# Mutating a minibinder against mouse interleukin-1 alpha

Target, mouse interleukin-1 alpha: SAPYTYQSDLRYKLMKLVRQKFVMNDSLNQTIYQDVDKHYLSTTWLNDLQQEVKFDMYAYSSGGDDSKYPVTLKISDSQLFVSAQGEDQPVLLKELPETPKLITGSETDLIFFWKSINSKNYFTSAAYPELFIATKEQSRVHLARGLPSMTDFQIS

Starting minibinder, 63 residues: SDAAFVEDFKNMAIEFIREQRAAIESGSGDPDEHERDIRKMLRWARHFLSPEDFAEVLRRLAQ

A model of the two together, with the target as the first chain:
Amino acid sequence: SAPYTYQSDLRYKLMKLVRQKFVMNDSLNQTIYQDVDKHYLSTTWLNDLQQEVKFDMYAYSSGGDDSKYPVTLKISDSQLFVSAQGEDQPVLLKELPETPKLITGSETDLIFFWKSINSKNYFTSAAYPELFIATKEQSRVHLARGLPSMTDFQIS
Amino acid sequence: SDAAFVEDFKNMAIEFIREQRAAIESGSGDPDEHERDIRKMLRWARHFLSPEDFAEVLRRLAQ
Repeated sequence: SAPYTYQSDLRYKLMKLVRQKFVMNDSLNQTIYQDVDKHYLSTTWLNDLQQEVKFDMYAYSSGGDDSKYPVTLKISDSQLFVSAQGEDQPVLLKELPETPKLITGSETDLIFFWKSINSKNYFTSAAYPELFIATKEQSRVHLARGLPSMTDFQIS
Repeated sequence: SDAAFVEDFKNMAIEFIREQRAAIESGSGDPDEHERDIRKMLRWARHFLSPEDFAEVLRRLAQ
């Protein structure tokens, strides 16, 4: 119906690859690597890991005129995209045949809003408003509202 | 911030905007959509670049 289409009627159109082959480190100085279960991402301390994942970030535009900066996050040299699954749920790595040119409806789990404040980076979920990509000590990357999960990242 | 990233971002933003302008001039696609995408990319650049780097993007686009 019309009152419920505003959240799901946003069409996210691919604009451009805006950053590639970057590493994300959380505020505990952990880096992200692909879990033994290859569908998930986990965290550990940087100086013990040779297998840290690198990400590519693609910028999207939508019909809304808000101040949000929609992106998808992909593991570099792959077609594995980070997908939001819900509060306190690990993000899922979804394999896609190509970078989506248009994201709508149920594919909105792939869209995160990138915000950069004082050199800290945050990624909120378009599919689950108020939830952030988040980490805890040596745990799977997941969605959370904030503490006790960490939600700020350094990108390099 | 990473100097290589900033330079790449400036070049990407300029390239994207020039592509939208070219599409408007050639009559390709919806000109209102192209104008909105230009404004969105400028908003991205203003947000993620320092004022100095954003000014450089504007200067290069005025060429």

The binder lays two helices across the target's strands and loops. Helix 1 meets target Met15, Lys16, Val18 and Arg19. Helix 2 meets target Lys13, the loop after Ser61, and a largely hydrophobic patch including Ala59, Tyr69, Val71 and Trp114. All structures and outcomes here are computed, not measured.

## Step 1: D2Q, F16M, W44F

Q: Will the target be bound less tightly after these binder mutations?

A: Yes, far less tightly, by prediction. Binder Phe16 starts against target Met15 and Lys16, and binder Trp44 in the hydrophobic patch. The variant cannot be placed reliably, so its contacts offer no explanation.

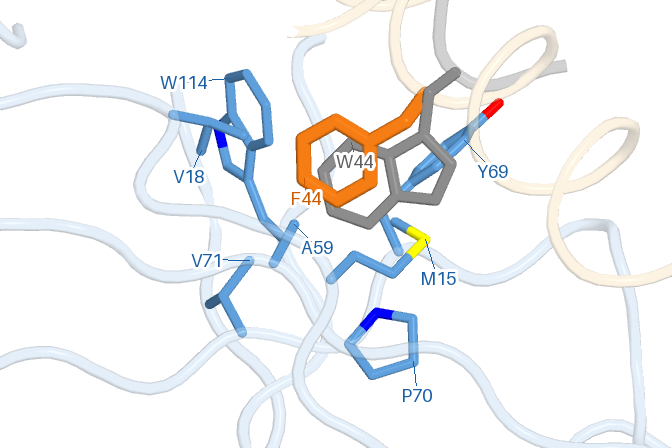
W44F, with the old side chain gray, the new one orange, and target residues including Tyr69 and Trp114 blue. Here and below, any dashes link polar atoms that lie close in one sampled model; the text counts only contacts that most of the models share.

## Step 2: E15Y, E33R, F48W

Q: Are these mutations expected to increase affinity?

A: No; a large decrease is expected. Binder Glu15 and Glu33 ordinarily pair with target Lys16 and Lys13, while binder Phe48 lies against target Tyr69 and Trp114. Lost charge pairing or crowding could contribute, but no dependable structure emerges.

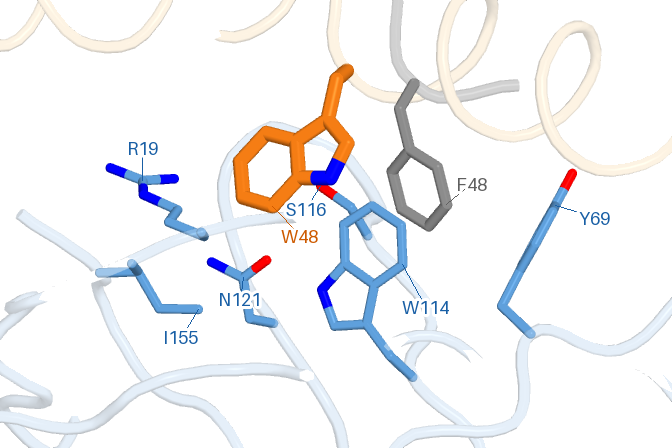
F48W with target Tyr69, Trp114 and Ser116.

## Step 3: D37T, W44V, H47W

Q: Does this variant hold the target more tightly?

A: Seemingly not; its predicted grip loosens greatly, and its position is uncertain. Threonine lacks the charge binder Asp37 offers target Lys13, valine probably underfills the hydrophobic patch, and tryptophan adds bulk beside target Tyr69.

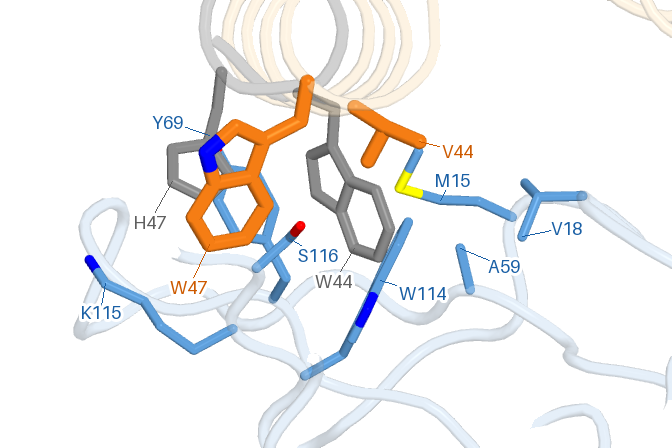
W44V and H47W with target Ala59, Tyr69 and Trp114.

## Step 4: D2N, I24A, E33D

Q: Do these mutations disrupt association?

A: Yes, modelled association is disrupted. Binder Asp33 keeps the salt bridge to target Lys13, and binder Asn2 and Ala24 make no lasting target contact. Elsewhere, binder Glu15 loses its bridge to target Lys16 and binder Arg36 approaches the like-charged Lys13, perhaps outweighing a new bridge to target Asp66.

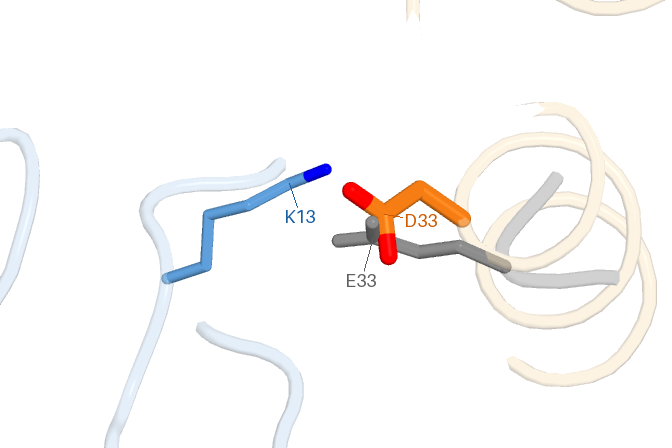
E33D with target Lys13.

## Step 5: F5E, K40H, M41W

Q: Will binding be less tight after these mutations?

A: Yes, much weaker binding is predicted. In the starting binder, Phe5, Lys40 and Met41 rest on target Arg19, Ser61 and Met15, respectively. Tryptophan might crowd Met15, but without a credible arrangement the cause stays open.

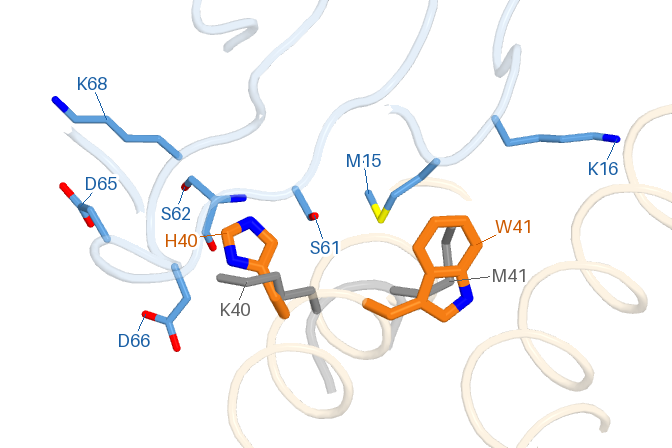
K40H and M41W with target Met15, Ser61 and Asp66.

## Step 6: F5E, K40Y, F48H

Q: Is higher affinity expected from this combination?

A: No; a large drop is expected. Binder Tyr40 adds hydrogen bonds to the target loop, but binder Glu5 only grazes target Arg19, and binder His48 loses phenylalanine's packing. The salt bridges to target Lys16 also vanish. The local gain apparently cannot offset these losses.

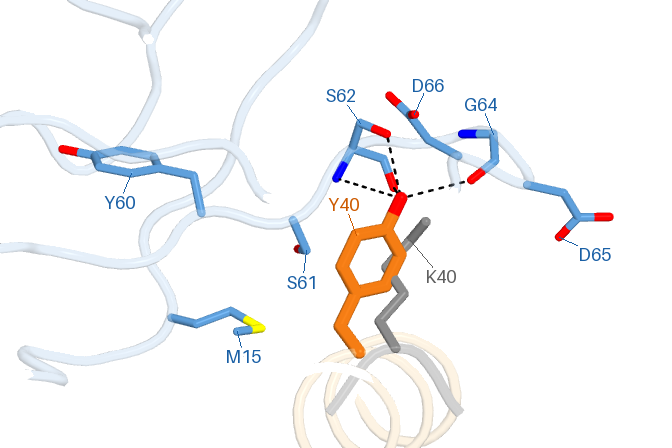
K40Y with target Met15, Ser61, Ser62 and Gly64.

## Step 7: M12S, H34R, K40H

Q: Does this variant grip more firmly?

A: Seemingly not; its computed grip loosens. Binder position 12 trades packing on target Lys16 and Val18 for a hydrogen bond to the Leu17 backbone, possibly a poor exchange. Binder His40 keeps lysine's contacts and adds target Met15, while binder Arg34 stays off the interface.

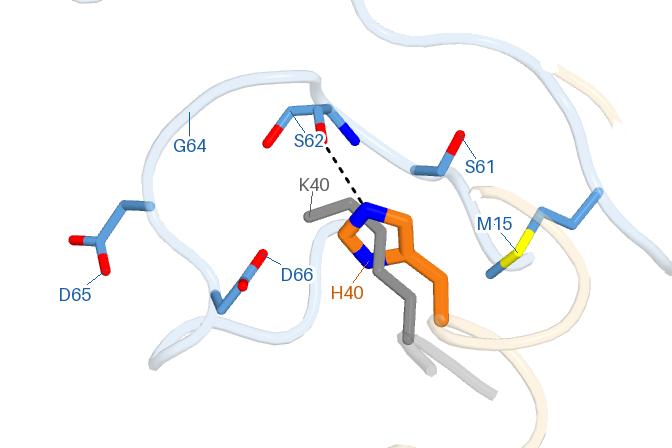
K40H with target Met15, Ser61 and Ser62.

## Step 8: F5L, F16Y, F48H

Q: Does this combination disrupt association?

A: Yes, association is predicted to suffer. Binder Leu5 shifts from target Arg19 to Phe22 and Ser156, while binder Tyr16 and His48 keep most of the old packing. Binder Asp37 loses its hydrogen bond to target Ser61, but the contacts identify no clear cause.

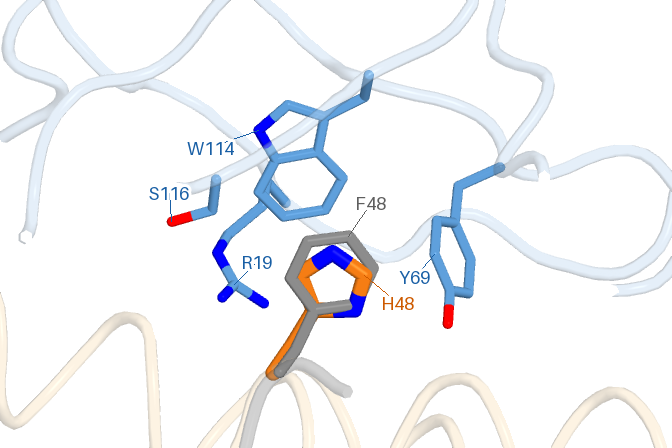
F48H with target Tyr69, Trp114 and Ser116.

## Step 9: F5P, F16Y, W44M

Q: Will the target be held less tightly after these mutations?

A: Yes, less tightly, as modelled. Binder Met44 reaches target Ala59 and Tyr69 but leaves the rest of the patch, suggesting that a flexible chain covers it less well than a ring. Binder Tyr16 preserves the earlier contacts, while binder Pro5 makes little contact and may disturb its helix.

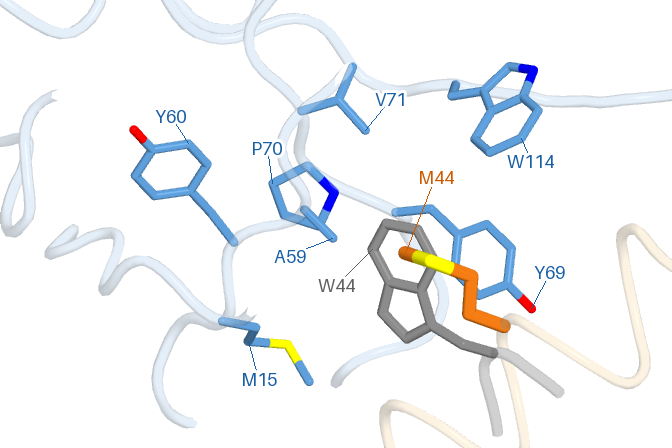
W44M with target Ala59, Tyr69, Val71 and Trp114.

## Step 10: F5S, E33Q, W44E

Q: Are these mutations expected to raise affinity?

A: No; a steep fall is expected, with no trustworthy placement. Serine removes the ring lying on target Arg19, and glutamine removes a charge paired with target Lys13. Burying glutamate in the hydrophobic patch would probably be costly too.

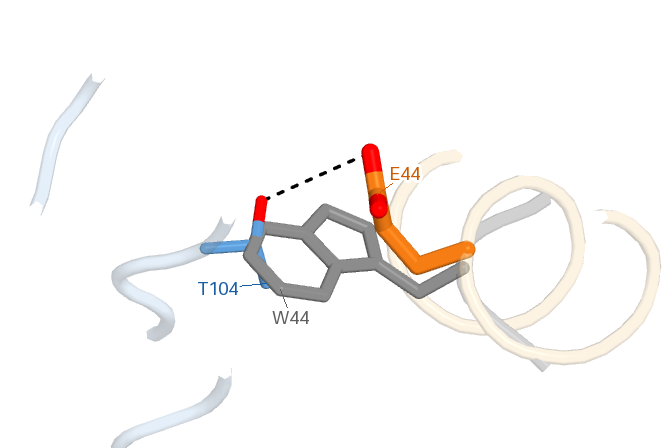
W44E with target Thr104, the old binder overlaid on the new pose.

## Step 11: F16H, D37W, F48L

Q: Does this variant hold on more tightly?

A: Seemingly not; its predicted hold is far looser, and its location is unresolved. The mutations put a more polar ring by target Met15, remove an acid from beside target Lys13, and take a ring away from target Tyr69 and Trp114. Any could matter. The starting sequence remains the best design so far.

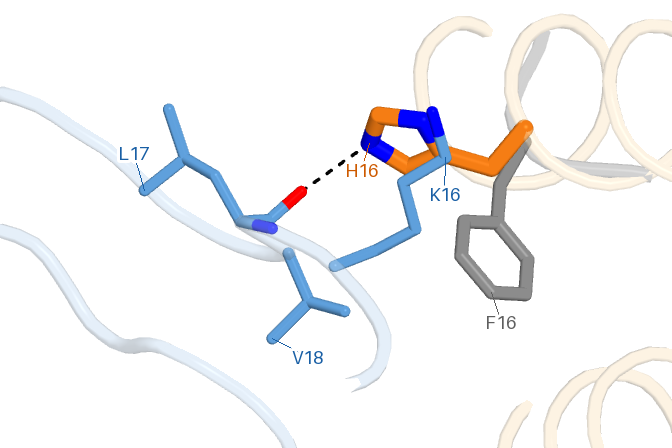
F16H with target Lys16, Leu17 and Val18, the old binder overlaid on the new pose.

## Step 12: V6A, A23G, W44F

Q: Do these mutations disrupt association?

A: No, predicted association is promoted, and all three carry forward. Binder Phe44 keeps tryptophan's contacts except target Trp114, while binder positions 6 and 23 remain off the interface. Binder Arg39 gains a bridge to target Asp66, although binder Glu15 loses its own to target Lys16.

No single mutation can be credited. Since W44F also appears in step 1, that loss probably involves D2Q or F16M.

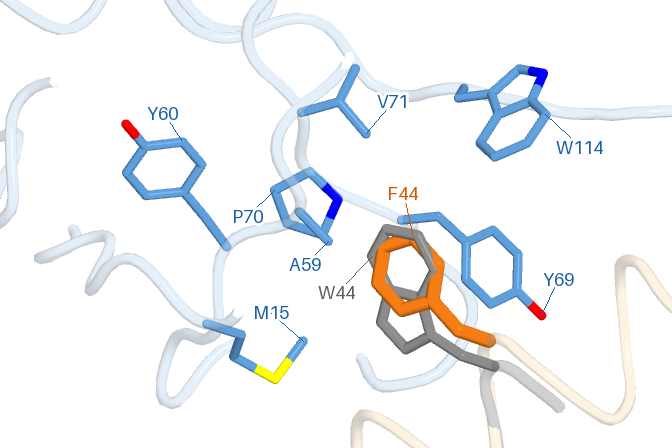
W44F with target Met15, Ala59, Tyr69, Pro70 and Val71.

## Step 13: F5L, M12A, F48H

Q: Will the target be bound less tightly once these join the best design so far?

A: No, tighter binding is predicted, and all three are kept. Binder Leu5 retains target Arg19 and adds Phe22, Ile155 and Ser156. Binder His48 lies against target Tyr69 and Trp114 and hydrogen-bonds to the latter's backbone, which phenylalanine's ring cannot do. Binder Ala12 still touches target Val18, and binder Glu15 regains its bridge.

F5L and F48H also occur in step 8, so the accompanying residues appear to matter.

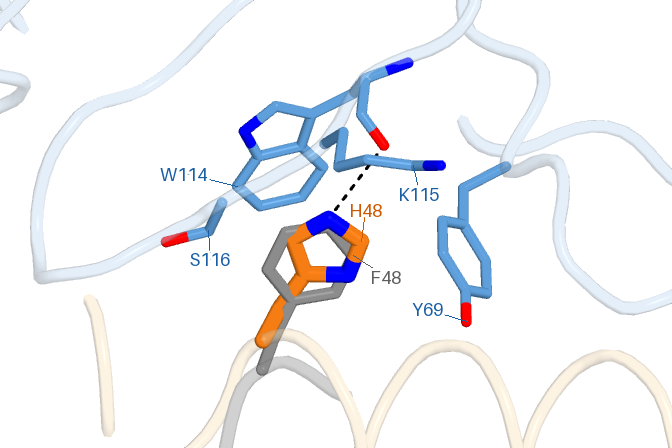
F48H with target Tyr69, Trp114, Lys115 and Ser116.

## Step 14: A4E, D8Q, F9M

Q: Are these mutations expected to increase affinity over the best design so far?

A: Yes, a slight increase is expected, and they are kept. Binder Gln8 hydrogen-bonds to the backbone of target Gln20, a residue the shorter aspartate only brushes. Binder Met9 keeps target Val18 and Trp114 and adds Arg19, while binder Glu4 has no regular target partner. Binder Phe44 trades target Met15 and Pro70 for Val18, perhaps limiting the gain.

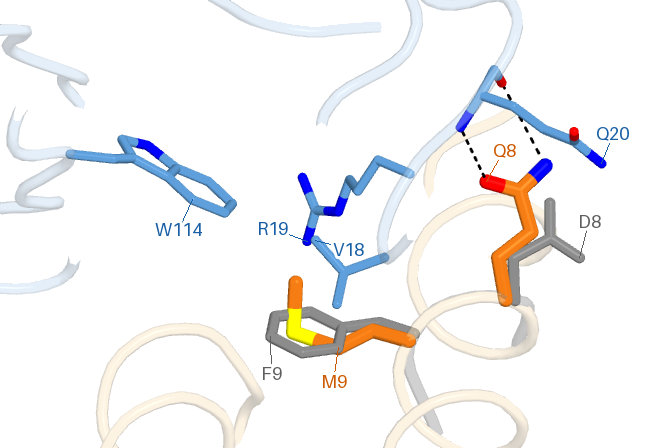
F9M and D8Q with target Val18, Arg19, Gln20 and Trp114.

## What this target wants from a binder

The best design overall combines steps 12, 13 and 14: SDAELAEQMKNAAIEFIREQRAGIESGSGDPDEHERDIRKMLRFARHHLSPEDFAEVLRRLAQ

Its interface is confidently modelled, and its predicted binding is far better than the starting design's.

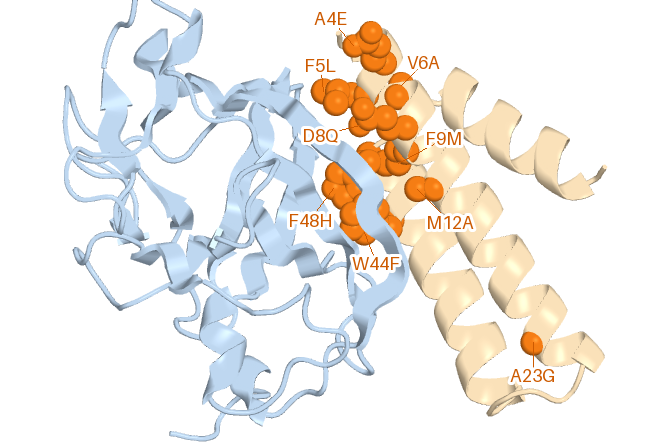
The final complex, with the target pale blue, the binder pale orange and mutated side chains as orange spheres.

Because mutations come in groups, preferences at single positions are inferred. The predictions favor an aromatic ring at binder position 44 over the hydrophobic patch, where phenylalanine suffices. Beside it, binder His47 and His48 combine packing on target Tyr69 with backbone hydrogen bonds.

Along helix 1, they favor nonpolar Leu5, Met9 and Ala12 around target Val18 and Arg19, with binder Gln8 reaching the target backbone. Binder Phe16 and Met41 cover target Met15. They also favor complementary charges: binder Glu15 and Glu19 for target Lys16, binder Glu33 and Asp37 for target Lys13, and binder Lys40 and Arg43 for target Asp66.

The predictions disfavor combinations that remove the acids facing target Lys13 or Lys16, replace binder Phe16, or put valine, methionine or glutamate at binder position 44.